Side-chain changes in a minibinder designed against TabA

The target was the toxin-antitoxin biofilm protein TabA from Bacteroidales.

Target sequence: MILDSLKNGIKYASLNPGFAKAFEYLNNTDLSALAVGKVELDGSDLVVNIVDITGKPEDQARMETHQNFIDIQVPVGQAERMGWKAADKLADITEPYNEAKDVTFFGDKATCFIDVLPYEFAIFFPEDGHQPGISTGTYRKIIVKVRV

Starting binder sequence: GLSPEEQELREMEEQQAEQLYQRAQEKAARQGLDGAEAVMDLFYDDPDYIELQENPEEFLARLKAQQ

This is the structural model for those sequences.
Amino acid sequence: MILDSLKNGIKYASLNPGFAKAFEYLNNTDLSALAVGKVELDGSDLVVNIVDITGKPEDQARMETHQNFIDIQVPVGQAERMGWKAADKLADITEPYNEAKDVTFFGDKATCFIDVLPYEFAIFFPEDGHQPGISTGTYRKIIVKVRV
Amino acid sequence: GLSPEEQELREMEEQQAEQLYQRAQEKAARQGLDGAEAVMDLFYDDPDYIELQENPEEFLARLKAQQ
């Protein structure tokens, strides 16, 4: 798991061939002006999702993992709290792996929480169990899906 | 630059995407579905959104002709 300011994202470009293009887009685009929807930067291998999030209390936000994609999560409209737990410690599967959506859900409680401020980012790899969406209100968020 | 007509169509495309997302939010609420993932599923699977993505100029031309 990586937490940093968007301006520093290029430092992580060696970790995945899609990261340089992802952070170039994120740092050279007026994120607050983006319309909701998706932008394919490299077919299905690099997809930017612009969405509105309705925040949830911690006990209603779900723990999840992905197998085929890495998440770069960027709140835009307000800060978001995200729980974390190492995937090899997750034991309580509540929804088994869904191949079409590339997601498994868990009932495990997070062991660490991060606060991601607007124009910061969190990277969650397949080994990172993450519990996003802990917040109040409704806000714009960007979720970049990067193929492993 | 874009001509005035081209800029208007681009603005309509953006407005349609926002309207279709709001429709997905309302549909998710009516079905008792919660969270951004449920809304995204309904939005991305909407035939109108799929057409907006695949054939935007044709979709928007039909919409404009109805006004």
């Amino acid at each position: 798991m990586i937490l940093d300011s968007l301006k520093n994202g290029i430092k992580y470009a060696s970790l995945n061939p899609g990261f340089a293009k992802a952070f170039e887009y994120l740092n050279n685009t007026d994120l607050s002006a983006l319309a909701v929807g998706k932008v394919e930067l490299d077919g299905s291998d690099l997809v930017v999702n612009i969405v509105d999030i309705t925040g949830k209390p911690e006990d209603q936000a779900r723990m999840e993992t992905h197998q085929n994609f890495i998440d770069i999560q960027v709140p835009v409209g307000q800060a978001e709290r995200m729980g974390w737990k190492a995937a090899d410690k997750l034991a309580d599967i509540t929804e088994p792996y869904n191949e079409a959506k590339d997601v498994t859900f868990f009932g495990d409680k997070a062991t660490c929480f991060i606060d991601v401020l607007p124009y910061e980012f969190a990277i969650f790899f397949p080994e990172d169990g993450h519990q996003p969406g802990i917040s109040t209100g409704t806000y714009r968020k960007i979720i970049v899906k990067v193929r492993v | 630059g874009l001509s005035p007509e081209e800029q208007e169509l681009r603005e309509m495309e953006e407005q349609q995407a926002e309207q279709l997302y709001q429709r997905a939010q309302e549909k998710a609420a009516r079905q008792g579905l919660d969270g951004a993932e449920a809304v995204m599923d309904l939005f991305y699977d909407d035939p109108d959104y799929i057409e907006l993505q695949e054939n935007p100029e044709e979709f928007l031309a039909r919409l404009k002709a109805q006004q």

All structures were computer models, and all effects on binding were predicted from those models rather than measured.

The first candidate, Y44F in the binder's second helix, was a stronger predicted binder than the starting design and became the incumbent, the best design so far. The starting design could not be placed reliably on the target, whereas F44 now lay against target strand residues G37, K38 and N49. Since the change removed only a hydroxyl, this patch appeared to prefer a wholly nonpolar ring.

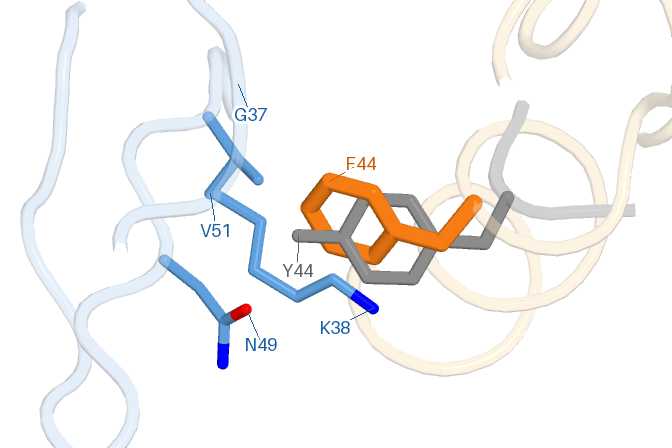
Y44F beside target G37, K38, N49 and V51, with the old side chain in gray, the new one in orange and the target's residues in blue. In every panel, a dashed line is a polar contact in that particular model; some don't hold up in repeat predictions, and the text doesn't count them.

For E18D, in the first helix, predicted affinity declined. E18 had formed a salt bridge with target R140, rested on V36 and hydrogen bonded to its backbone, despite lying near the like-charged D52. The variant had no dependable placement. Aspartate keeps the charge but is one methylene shorter, so reach probably mattered.

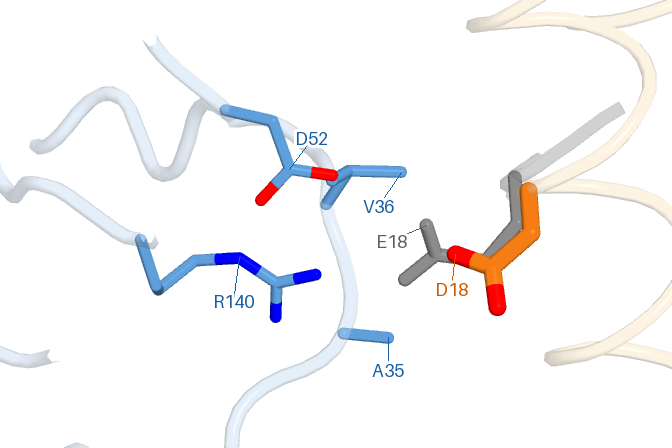
E18D with target A35, V36, D52 and R140.

Y21N, also in the first helix, left the modelled hold on the target much tighter and was carried forward. Asparagine gave up tyrosine's contact with target V51 but still met V36 and D52 and kept the hydrogen bond to the D52 backbone. Binder Q25 gained contacts with target D52 and I53 and a hydrogen bond to the T54 backbone, while binder E18 lost its contacts with V36 and its proximity to D52. The smaller side chain may have let the helix settle better along this target strand.

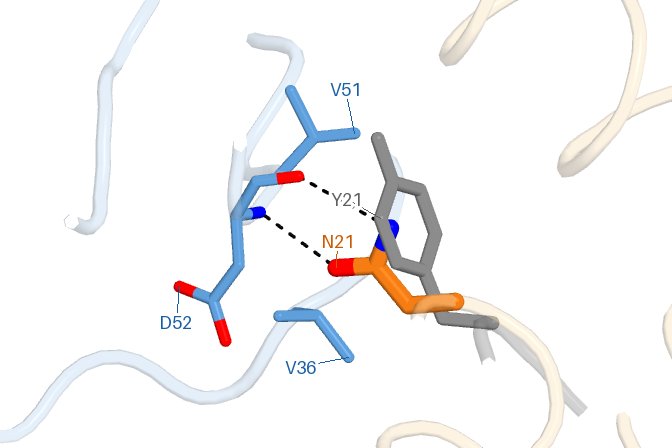
Y21N with target V36, V51 and D52.

When E18D, L33S and E37K were introduced together, predicted binding declined sharply, and no reliable complex emerged. In the incumbent, E18 paired with target R140, the backbone of loop residue L33 hydrogen bonded to target K56, and E37 in the second helix lay on target H66 and paired with K145, close to the acidic E64 and D71. Reversing that charge could have set lysine against lysine, but E18D was already unfavorable alone, and the effects could not be separated.

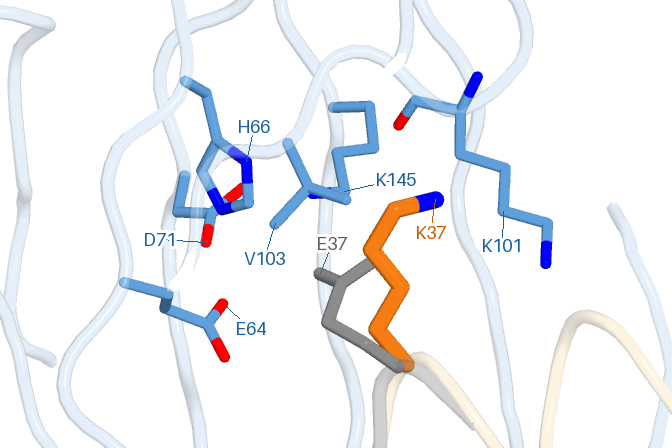
E37K, with the variant laid onto the earlier design's pose, among target E64, H66, D71, K101, V103 and K145.

With A17P, G35S and Y49R in place, the binder was expected to bind far worse. The original residues had only grazed the target, A17 at V36, G35 at K56, and Y49 at G37 and K38, yet the variant lacked a credible docking position. Proline may have disrupted the first helix, serine restricted a loop, or arginine in the third helix repelled target K38, although none was tested alone.

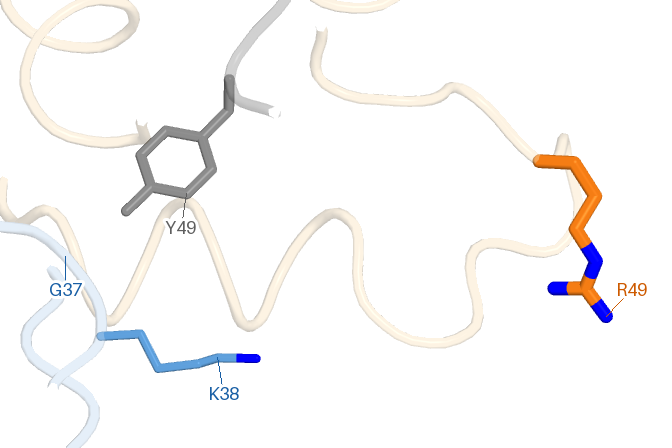
Y49R near target G37 and K38, with the variant laid onto the earlier design's pose.

The F44K candidate, set against the incumbent, was a much weaker predicted binder. F44 had covered target G37, K38, N49 and V51, whereas the lysine variant found no well-defined position. A flexible, charged chain was presumably a poor replacement for a flat nonpolar ring, especially beside the target's own K38.

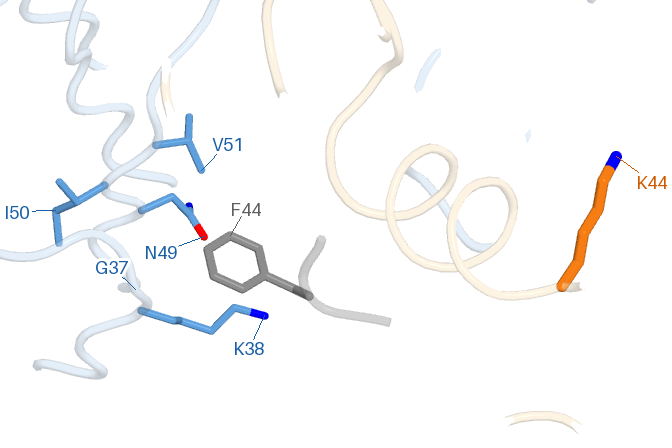
F44K near target G37, K38, N49, I50 and V51, with the variant laid onto the earlier design's pose.

For A36K, in the second helix, computed affinity fell steeply. The alanine's methyl group had sat against target I53, and with lysine the binding arrangement became uncertain. This close, hydrophobic contact probably could not accommodate a long, charged side chain.

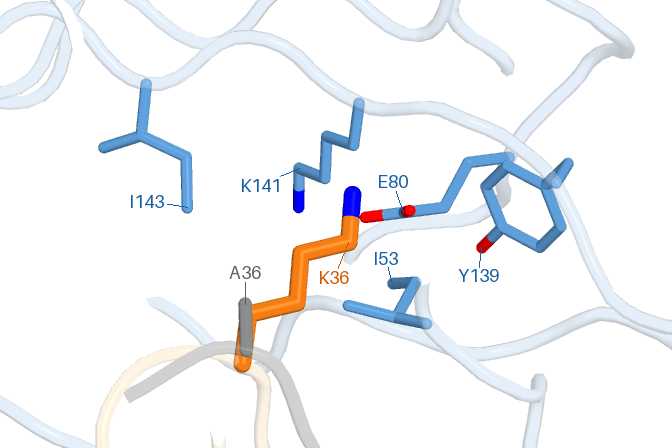
A36K near target I53, E80, Y139, K141 and I143, with the variant laid onto the earlier design's pose.

E13Y, E14V and E58A together left the predicted hold tighter, and all three were retained. In the first helix, Y13 rested on target A35 where E13 had made no lasting contact, while V14 only brushed the same alanine that E14 had leaned on. Position 58, in the fourth helix, did not engage the target in either form. Elsewhere, binder D34 gained contact with target K56, and binder F43 and Y49 with target G37. The new aromatic contact may have helped, but no change could be credited individually.

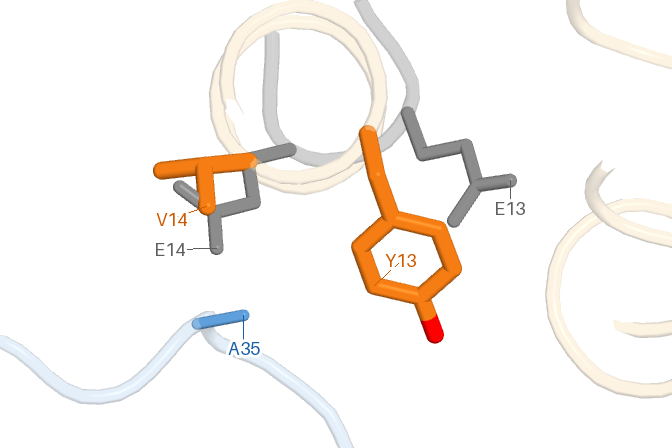
E14V and E13Y beside target A35.

When N21G was introduced, predicted binding declined sharply. N21 had lain against target V36 and D52 and hydrogen bonded to the D52 backbone, but the glycine variant could not be positioned with confidence. Smaller was therefore not always better here, probably because glycine offers no side chain for these contacts and tends to destabilize helices.

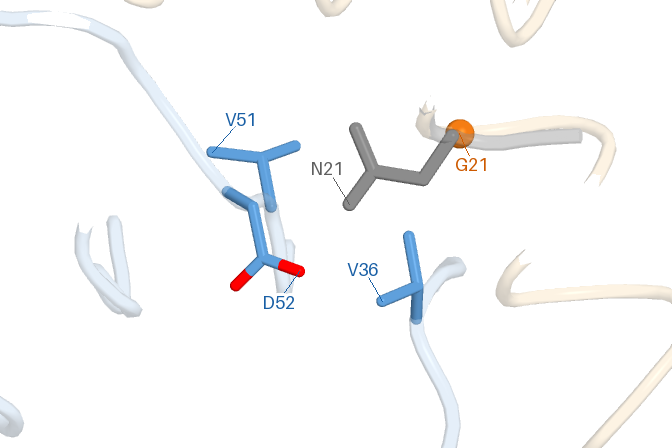
N21G with target V36, V51 and D52.

With N21K, G35Q and Y49I, the models suggested far worse binding and gave no trustworthy complex. The changes replaced the asparagine bonded to target D52, the loop glycine skirting K56, and the tyrosine that by now lay on G37 and hydrogen bonded to the K38 backbone. Any of them could have contributed, and a possible attraction between the new lysine and D52 did not rescue the combination.

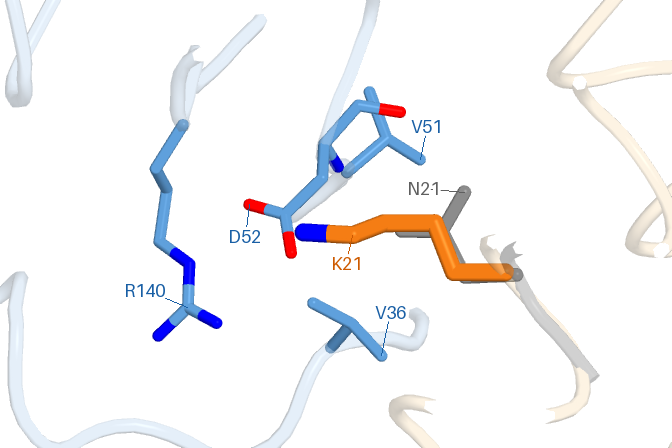
N21K near target V36, V51, D52 and R140, with the variant laid onto the earlier design's pose.

The candidate carrying A29E, E54K and N55H was a stronger predicted binder and became the incumbent. These positions, in the first helix, the third helix and a following loop respectively, made no persistent contact with the target before or after. The contacts therefore did not explain the gain.

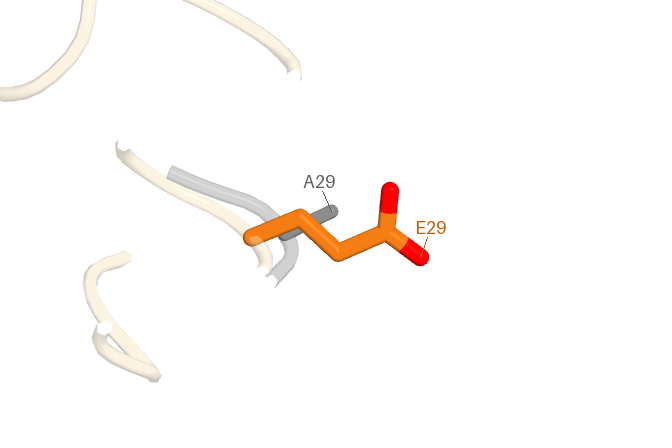
A29E, with no target residue close enough to be drawn.

For E18R, M40P and Q53K together, predicted affinity dropped greatly. E18 had paired with target R140, M40 had covered N49 and V51, and Q53 had hydrogen bonded to the K38 backbone. The variant bound in a different arrangement, with R18 hydrogen bonded to target Q78, P40 against Y119 and K53 disengaged. Charge reversal opposite R140 and a proline in the second helix were both plausible reasons for leaving the original site, though neither was isolated.

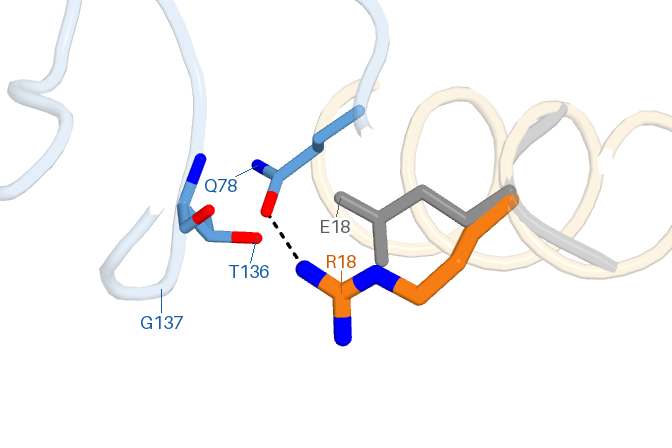
E18R near target Q78, T136 and G137, with the old binder laid onto the new pose.

N21Y, which restored the starting residue, left the modelled hold much looser. Tyrosine kept asparagine's contacts with target V36 and D52 and added V51, while binder V14 settled on target A35. However, binder E18 lost its salt bridge with target R140, and binder Q25 lost both its hydrogen bond to the D52 backbone and its contact with I53. As in the earlier comparison, the bulky ring seemed to gain local contact at the expense of Q25.

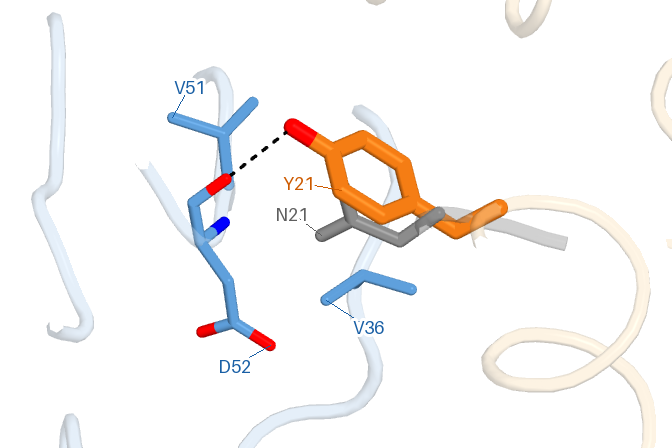
N21Y with target V36, V51 and D52.

When F44Y was introduced, predicted binding declined greatly. Tyrosine still covered target G37, K38 and N49 and added hydrogen bonds to the G37 backbone and to N49, while binder V14 gained contact with target A35. Yet neither position 44 nor its neighbor F43 now rested on target V51. Accommodating the hydroxyl may have shifted both rings, and the added hydrogen bonds apparently did not repay the lost hydrophobic contact.

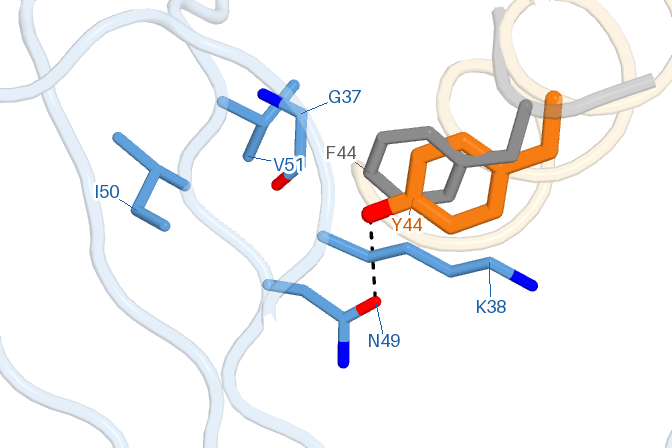
F44Y with target G37, K38, N49, I50 and V51.

With D34Q, in the loop before the second helix, the binder was expected to bind about equally well, and the incumbent was kept. Glutamine stayed against target K56 but lost aspartate's salt bridge to it and the contact with R62. Binder F44 also slipped off target V51. The loop's charge pair thus seemed dispensable, and losing the V51 contact of F44 alone was not necessarily costly.

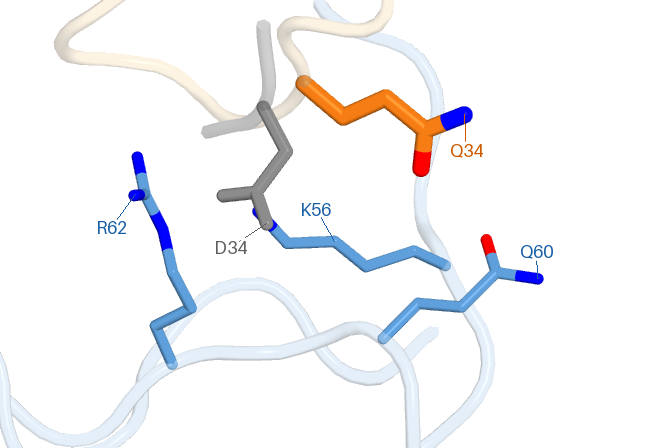
D34Q with target K56, Q60 and R62.

The E37D candidate was a roughly equivalent predicted binder and was not adopted. Aspartate preserved the salt bridge with target K145 and remained near the acidic E64, though no longer near D71. In contrast to position 18, this position tolerated the shorter acid, presumably because its partner stayed within reach.

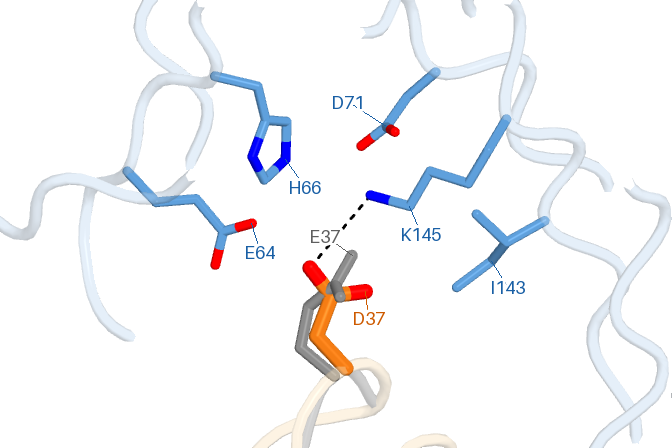
E37D with target E64, H66, D71, I143 and K145.

For E18D, Q25V and F44L together, computed affinity fell steeply, and no convincing placement remained. The changes shortened the acid paired with target R140, removed the amide that hydrogen bonded to D52 and T54 beside I53, and replaced the ring over G37, K38, N49 and V51 with a branched chain. With several contact sites altered at once, the result could not show whether leucine alone would serve at position 44.

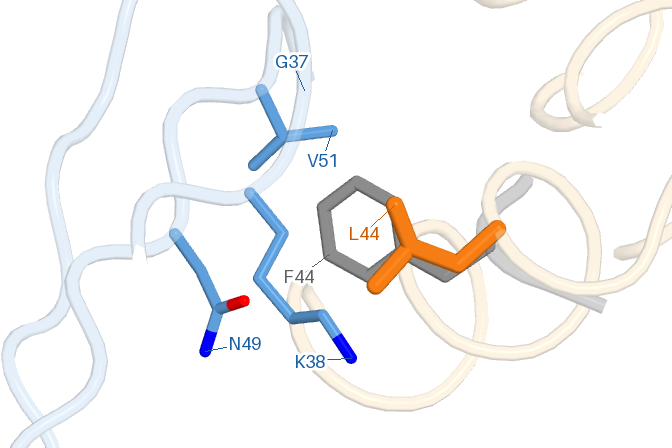
F44L with target G37, K38, N49 and V51.

F44H left the predicted hold much looser. Of the target residues that phenylalanine had covered, histidine kept only K38, losing G37, N49 and V51. Binder F43 also left target V51, although binder A17 gained contact with target V36. Histidine's smaller, more polar ring suggested, as tyrosine had, that aromatic character alone was insufficient here.

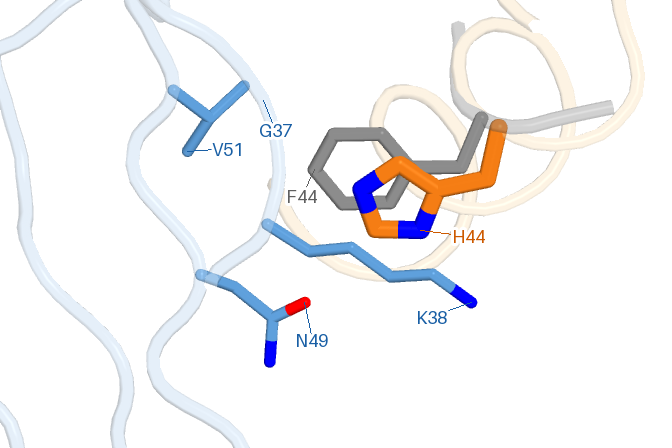
F44H with target G37, K38, N49 and V51.

The best design overall carried E13Y, E14V, Y21N, A29E, Y44F, E54K, N55H and E58A. It was predicted to bind far better than the starting design, and its interface was modelled with confidence.

Final binder sequence: GLSPEEQELREMYVQQAEQLNQRAQEKAERQGLDGAEAVMDLFFDDPDYIELQKHPEAFLARLKAQQ

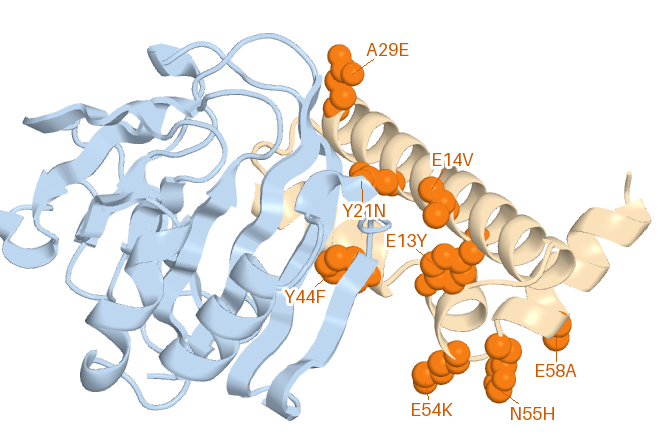
The whole final complex, with the target in pale blue, the binder in pale orange and the side chains that differ from the start as orange spheres.

The predictions favored a binder that covered target V36, G37, K38, N49 and V51 with nonpolar side chains, supplied by M40, F43 and F44, and that kept a small residue such as A36 against target I53. Position 44 did best with phenylalanine rather than tyrosine, histidine or lysine. Along target D52 to T54, the models favored hydrogen-bonding amides, with asparagine at position 21 preferred to tyrosine or glycine, and Q25 alongside it. Glutamate was preferred at position 18, opposite target R140, whereas either acid served at position 37, opposite K145, and position 34 did not need its charge. Binder Y13 on target A35, Y49 and Q53 at the K38 backbone, R10 at the A33 backbone and D41 at K101 completed the interface, although their individual worth was untested. The predictions argued against polar groups in the hydrophobic contacts and excess bulk at positions 21 and 36, and, less certainly because they appeared only in combinations, against helical prolines and positive charges facing the target's lysines and arginines.